Engineer: The site on this bacterial cytotoxin features an isoleucine on a helix, next to a patch of strands and loops. Our binder is a nanobody, numbered sequentially along its chain.

The target sequence is: MRMARTKLFKKDYKELPKTVQGKFKKKIVLFIGDIKHPSLRVKKMKGNTGVWEASVDMFYRFTFEIHPDHYILRRIGPHDRVLRNP

The starting nanobody is: QVQLQESGGGLVQAGGSLRLSCAASGITISSYVSAWYRQTPGKQRERIAIIISDWFTDYVDSVKGRFTISRDDAKNTMYLQMNSLIPEDTAVYYCNLFYTILGDHDDFWGRGTQVTVSS

Computed backbone of the complex, before any changes:
């Protein structure tokens, strides 16, 4: 298994606008191929051990964990909401 | 040794269907990202379908709705079902398995299978 989703991620994703869902699909392919790509703006979140964030676009982000053999997608949504509840 | 073997290519009339198979040995496909690429002479290889884990698939617009990527983990085989074929689908088709986690990269390719769609 190379990428898992939390129950909260699944719920968050269903609530996204369709256009944002489409952008996420392109970003997740980019993410799995090159996590260091500048457009992803990957960075480690302060105050949360082991949680990272990346961009869907200017306004939407997703959070994830990095494990030795897989990623776990945690949350996706508007920037402020994701930062408060990672 | 890791080997990927495509099969199911050939000559087909426009409007027809083909199912490509990619059998893997020396590797467990469920541990990797699975993709199909195609290439016409003089052009770069294009990724046309991708499956990540058991929950995400995506396609390029030119094949969306006509092609379906799938895999059977028990048979260690991935598939590309190609329906409503058009002459523009003529290409060599390659299966690909890749693994990318921060710091680690594996990338495996089949030898390719020719698909020719006649009008």
């Amino acid at each position: 298994m190379r990428m898992a989703r939390t129950k909260l991620f699944k719920k968050d994703y269903k609530e996204l606008p369709k256009t944002v869902q489409g952008k996420f699909k392109k970003k997740i392919v980019l993410f799995i191929g090159d996590i260091k790509h500048p457009s992803l703006r990957v960075k480690k979140m302060k105050g949360n051990t082991g949680v990272w964030e990346a961009s869907v676009d200017m306004f939407y982000r997703f959070t994830f964990e990095i494990h030795p053999d897989h990623y776990i997608l945690r949350r996706i949504g508007p920037h402020d909401r994701v930062l408060r509840n990672p | 040794q890791v080997q990927l073997q495509e099969s199911g290519g050939g000559l087909v009339q426009a409007g027809g269907s083909l199912r490509l198979s990619c059998a893997a040995s020396g590797i467990t496909i469920s541990s990797y990202v699975s993709a199909w690429y195609r290439q016409t002479p003089g052009k770069q290889r294009e990724r046309i379908a991708i499956i990540i884990s058991d929950w995400f698939t995506d396609y390029v617009d030119s094949v969306k709705g006509r092609f379906t990527i799938s895999r059977d983990d028990a048979k260690n085989t991935m598939y590309l079902q190609m329906n409503s074929l058009i002459p523009e689908d003529t290409a060599v088709y390659y299966c690909n398995l890749f693994y990318t986690i921060l710091g680690d990269h594996d990338d495996f390719w089949g030898r390719g299978t020719q698909v020719t769609v006649s009008s």

How do they meet?

Analyst: Every structure and outcome here is computed, not measured. The isoleucine is target I32, contacted by binder V33, I52 and F98. CDR2 spans the helix and the strand carrying target M3, while CDR3 reaches target I66, H70 and Y71. Each round is compared with the parent, meaning the best design so far.

Engineer: What does the replacement D58Y do in CDR2?

Analyst: It is predicted to be tolerated, with no real change in standing. The aspartate has no stable contact, whereas tyrosine lies against target K25, K26 and V29. That extra contact brings no evident gain, and the parent stays.

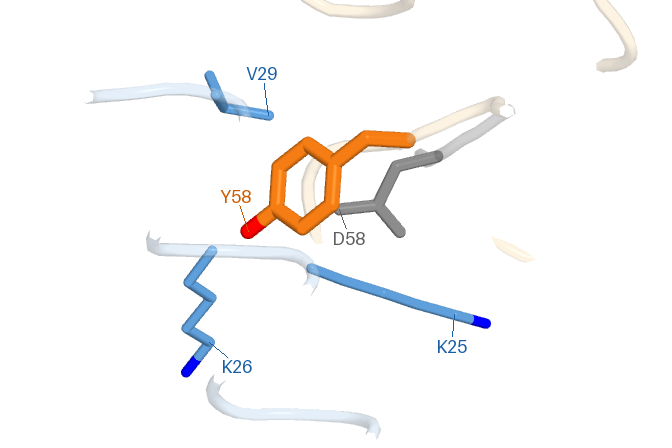
D58Y beside target K25, K26 and V29, with the old side chain gray, the new one orange and target residues blue. Each close-up shows one of several predicted models, with close polar atoms joined by dashes; the discussion ignores those that don't recur across predictions.

Engineer: And T100N, in CDR3?

Analyst: That is predicted to be advantageous. Threonine only grazes target I32, G33 and Y71, but asparagine hydrogen-bonds to the backbone of G33. Its longer reach probably suits the accessible backbone at this glycine. N100 joins the parent.

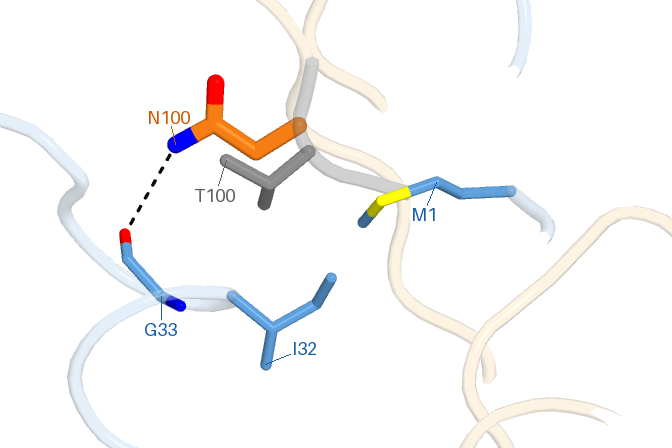
T100N with target M1, I32 and G33.

Engineer: How does F56N fare in CDR2?

Analyst: It is predicted to be severely damaging. Phenylalanine rests on the target helix at K25, I28 and V29, and with asparagine no reliable pose emerges. A small polar group presumably cannot cover that largely nonpolar surface, so F56 stays.

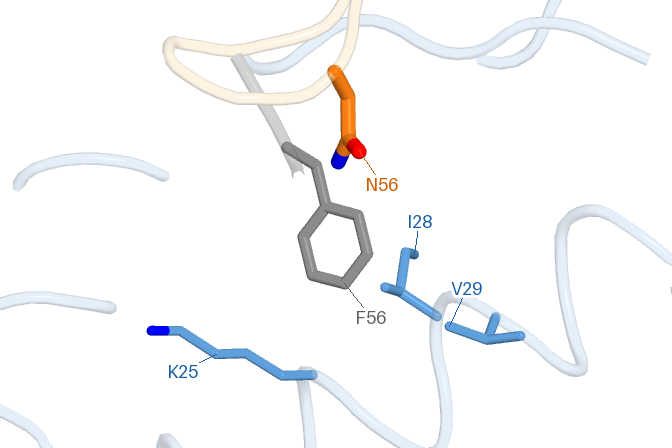
F56N with target K25, I28 and V29.

Engineer: What about Y99R in CDR3?

Analyst: The replacement is predicted to be strongly advantageous, and it enters the parent. Tyrosine contacts target M1 and hydrogen-bonds to the P68 backbone, while arginine merely brushes M1. Binder L102 gains target P68, and binder I50 loses V29. These contacts hardly explain the gain, though a positive charge near target D69 may help.

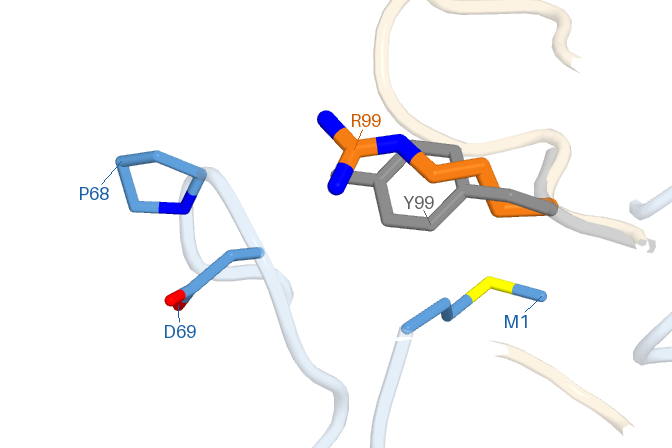
Y99R with target M1, P68 and D69.

Engineer: The binder has its own position 32, in CDR1. What comes of Y32I?

Analyst: It is predicted to be damaging, so tyrosine remains. The old side chain skims target M1 and the new one skims R2. Binder F98 loses target G33, while I50 and I52 gain contacts. With so little direct contact, the cause is unclear.

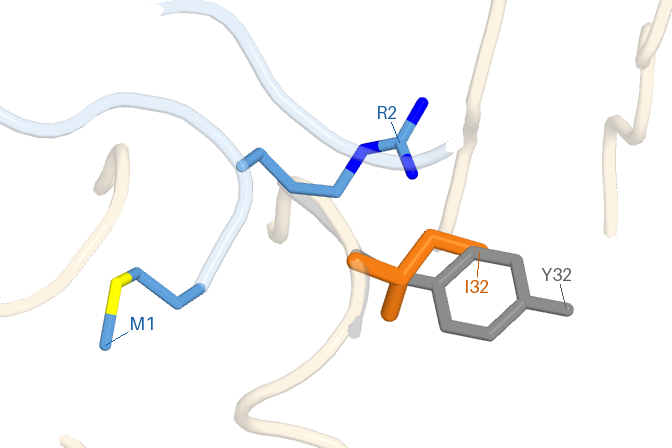
Binder Y32I with target M1 and R2.

Engineer: Suppose R99N and I101F come together in CDR3.

Analyst: Together they are predicted to be highly damaging. Position 99 still only grazes target M1. Phenylalanine keeps the isoleucine's contacts with target M1, D69, H70 and Y71 and adds P68, which binder L102 loses. Lost charge or added bulk could be responsible, and this round cannot separate them. Neither is kept.

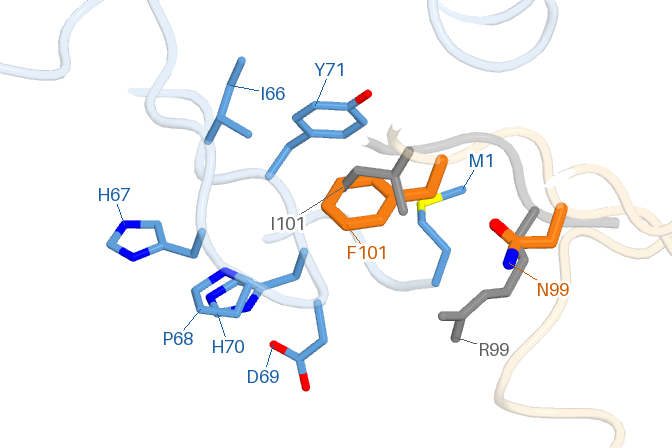
R99N and I101F with target M1 and the stretch from I66 to Y71.

Engineer: What happens with F98W, also in CDR3?

Analyst: The larger ring is predicted to be very damaging. Phenylalanine contacts target G33, and tryptophan adds I32. However, binder I101 loses target H70 and Y71, and L102 loses P68. The bulk may displace the rest of the loop, so the parent retains F98.

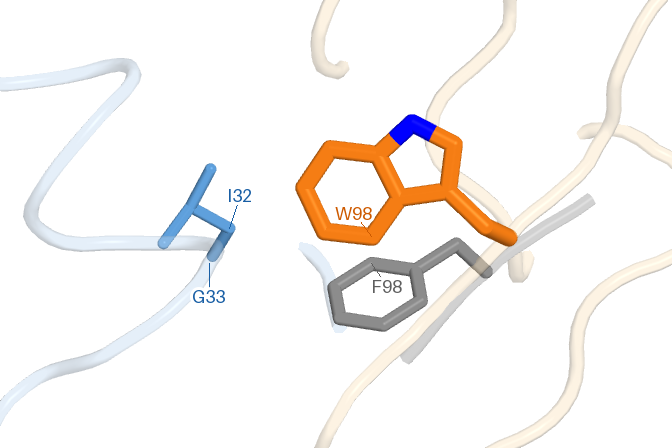
F98W with target I32 and G33.

Engineer: And I101R on its own?

Analyst: It is predicted to be heavily damaging and is dropped. Arginine keeps target M1 and hydrogen-bonds to the P68 backbone, but gives up the isoleucine's contacts with D69, H70 and Y71. Binder L102 also comes away from target I66 and P68. A compact hydrophobic side chain seems to seat this loop better than a long charged one.

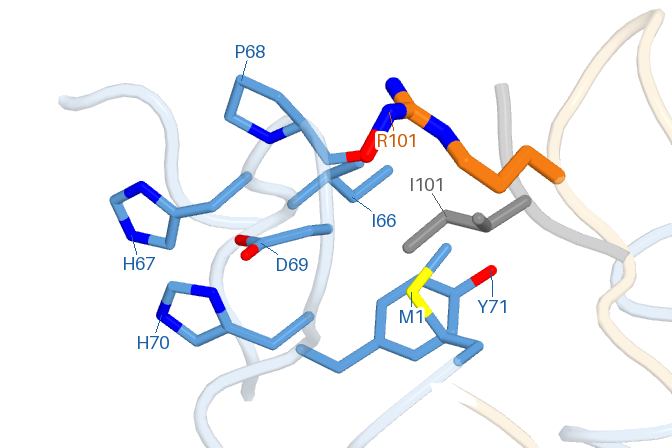
I101R with target M1 and residues I66 through Y71.

Engineer: How does N100S compare?

Analyst: Serine is predicted to be damaging. The asparagine's hydrogen bond to target G33 gives way to faint contact with I32, G33 and Y71. Serine is polar too, but probably too short to make that bond. N100 stays.

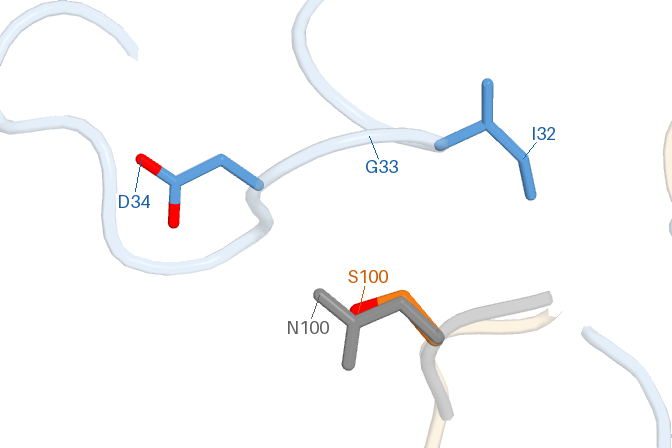
N100S with target I32, G33 and D34.

Engineer: What if N100T restores the starting residue?

Analyst: On this parent, it is predicted to be severely damaging. The bond to target G33 again disappears, leaving threonine brushing M1, I32, G33 and Y71. Binder V33 gains target M1 and I50 gains V29, apparently without compensating. The parent is unchanged.

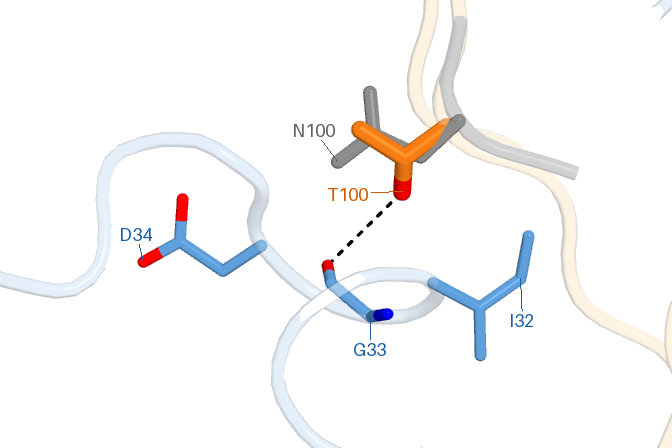
N100T with target I32, G33 and D34.

Engineer: And R99N combined with N100T?

Analyst: That pair is also predicted to be very damaging, and is discarded. N99 contacts target M1 more closely than arginine and bonds to its backbone, while T100 bonds to the backbone of I32 instead of G33. Binder F98 loses target G33, and I101 loses H70 and Y71. New hydrogen bonds are evidently not enough. Since N100T alone does comparable harm, the share of R99N is unknown.

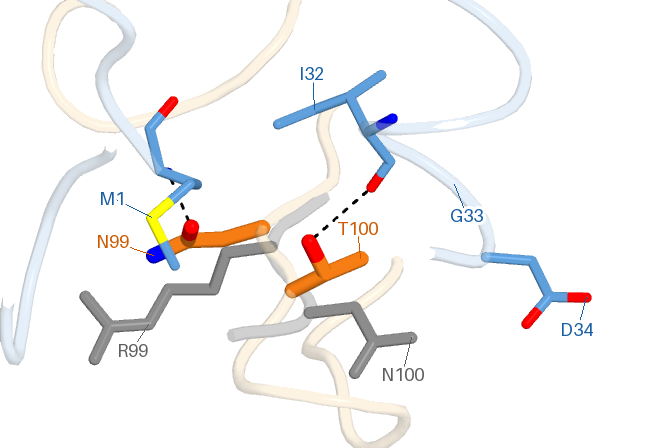
R99N and N100T with target M1, I32, G33 and D34.

Engineer: In CDR2, what follows from I50N with F56Y?

Analyst: The combination is predicted to be strongly damaging. In the parent, I50 lightly touches target V29, and F56 covers K25, I28 and V29. The variant has no dependable pose. Both replacements add polarity over a nonpolar helix face, a plausible cause, but neither can be blamed individually. Neither carries forward.

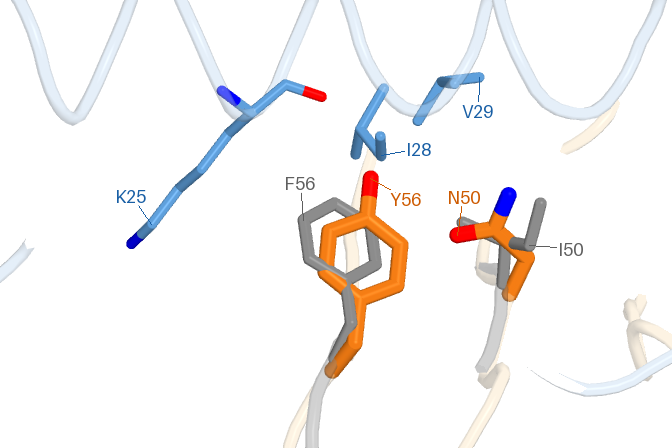
I50N and F56Y, laid onto the parent's pose, with target K25, I28 and V29.

Engineer: What about I52N in the same loop?

Analyst: It is predicted to be severely damaging. The isoleucine sits against target I32, and with asparagine the binder cannot be placed with confidence. The similar size suggests that hydrophobic character is what matters here. I52 is retained.

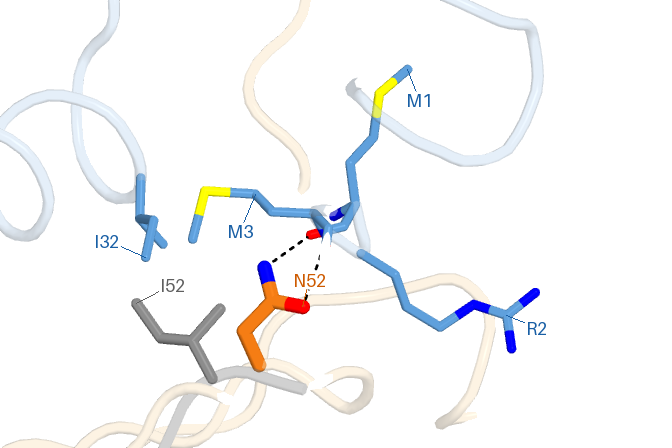
I52N with target M1, R2, M3 and I32.

Engineer: How does S53A do, next door?

Analyst: This small replacement is predicted to be highly damaging. Serine hydrogen-bonds to the backbone of target M3, whereas alanine only skims M1 and M3. Removing the hydroxyl likely costs an anchor on the strand, so serine stays.

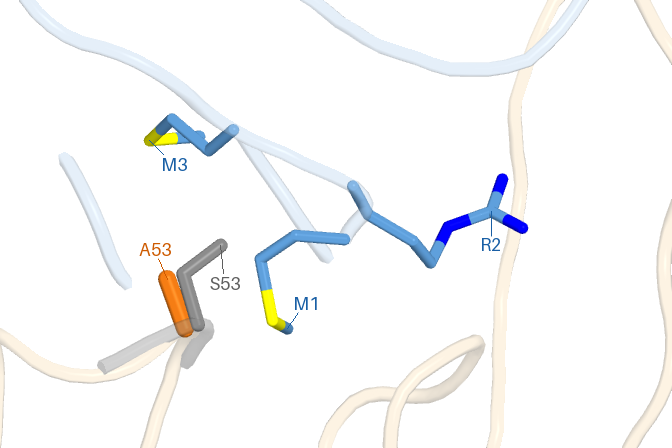
S53A with target M1, R2 and M3.

Engineer: Suppose D58Y is paired with D106R in CDR3.

Analyst: The pair is predicted to be advantageous, and both join the parent. Where aspartate grazes target V29, Y58 lies across K25, K26 and V29. Position 106 has no lasting contact as either residue. Binder I52 gains target M3, and L102 loses P68. D58Y alone makes no difference on the starting design, and D106R is never tried alone, so the credit cannot be assigned.

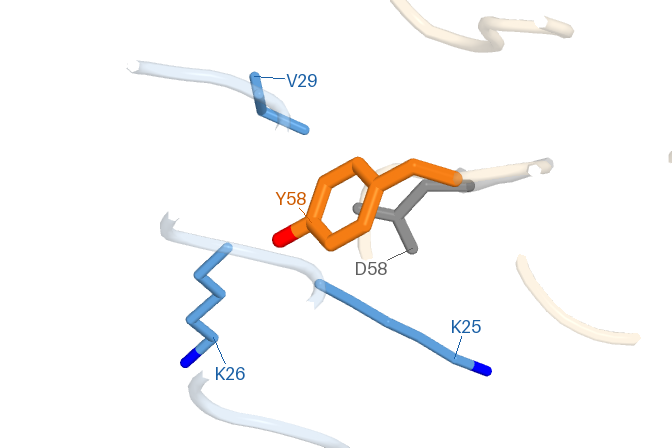
D58Y with target K25, K26 and V29.

Engineer: What does W55L do in CDR2?

Analyst: Leucine is predicted to be very damaging and is not kept. Tryptophan contacts target M3, R5 and L73 and hydrogen-bonds to the M3 backbone, while leucine retains only R5. Contacts shift along the helix, and binder R99 loses the bond to the target P68 backbone that it has in this parent. Leucine probably lacks both the breadth and the hydrogen-bond donor this spot needs.

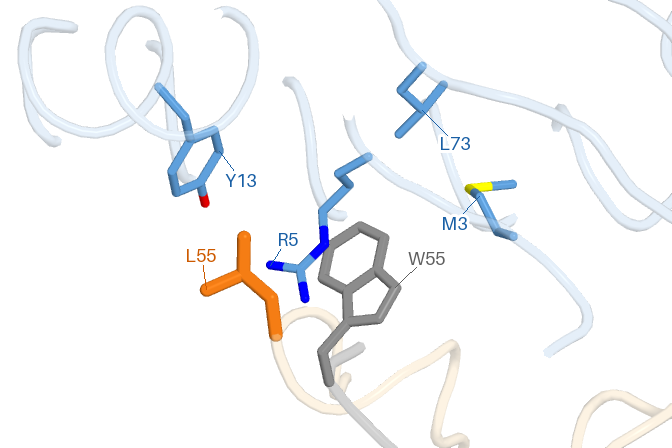
W55L with target M3, R5, Y13 and L73.

Engineer: Which design comes out best overall?

Analyst: The one carrying D58Y, Y99R, T100N and D106R, predicted to be far better than the start, with a confidently modelled interface. In it, R99 forms a salt bridge with target D69, and binder S31 makes a backbone hydrogen bond with target M1.

Its sequence is: QVQLQESGGGLVQAGGSLRLSCAASGITISSYVSAWYRQTPGKQRERIAIIISDWFTYYVDSVKGRFTISRDDAKNTMYLQMNSLIPEDTAVYYCNLFRNILGDHRDFWGRGTQVTVSS

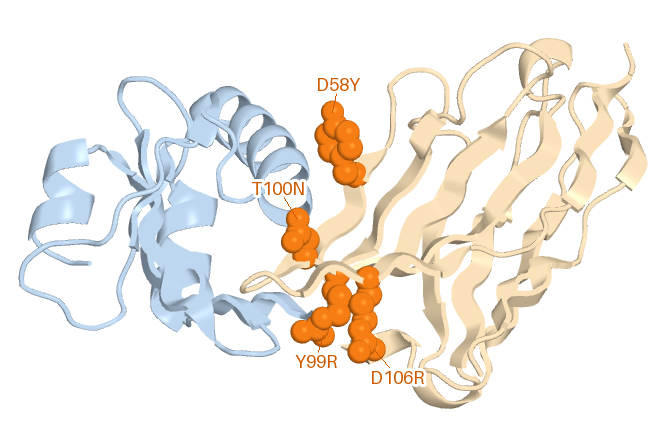
The whole final complex, with the target pale blue, the binder pale orange and side chains that differ from the start as orange spheres.

Engineer: So what does this target want from a binder?

Analyst: The predictions favor hydrophobic cover on the helix: binder I52 on target I32, and F56 on K25, I28 and V29, supported by V33, I50 and Y58. At the strands, they favor the broad ring of binder W55 over target M3, R5 and L73, with W55 and S53 both bonding to the M3 backbone. In CDR3, they favor arginine at 99 near target D69, asparagine at 100 reaching the G33 backbone, and aliphatic I101 and L102 against target H70, Y71 and I66.

They argue against small polar residues at binder 52 and 56, removing the hydroxyl at 53, shrinking 55 or 100, enlarging 98, putting arginine at 101, or swapping Y32 for isoleucine. Extra contacts alone are a poor guide, especially when they come at the expense of these anchors.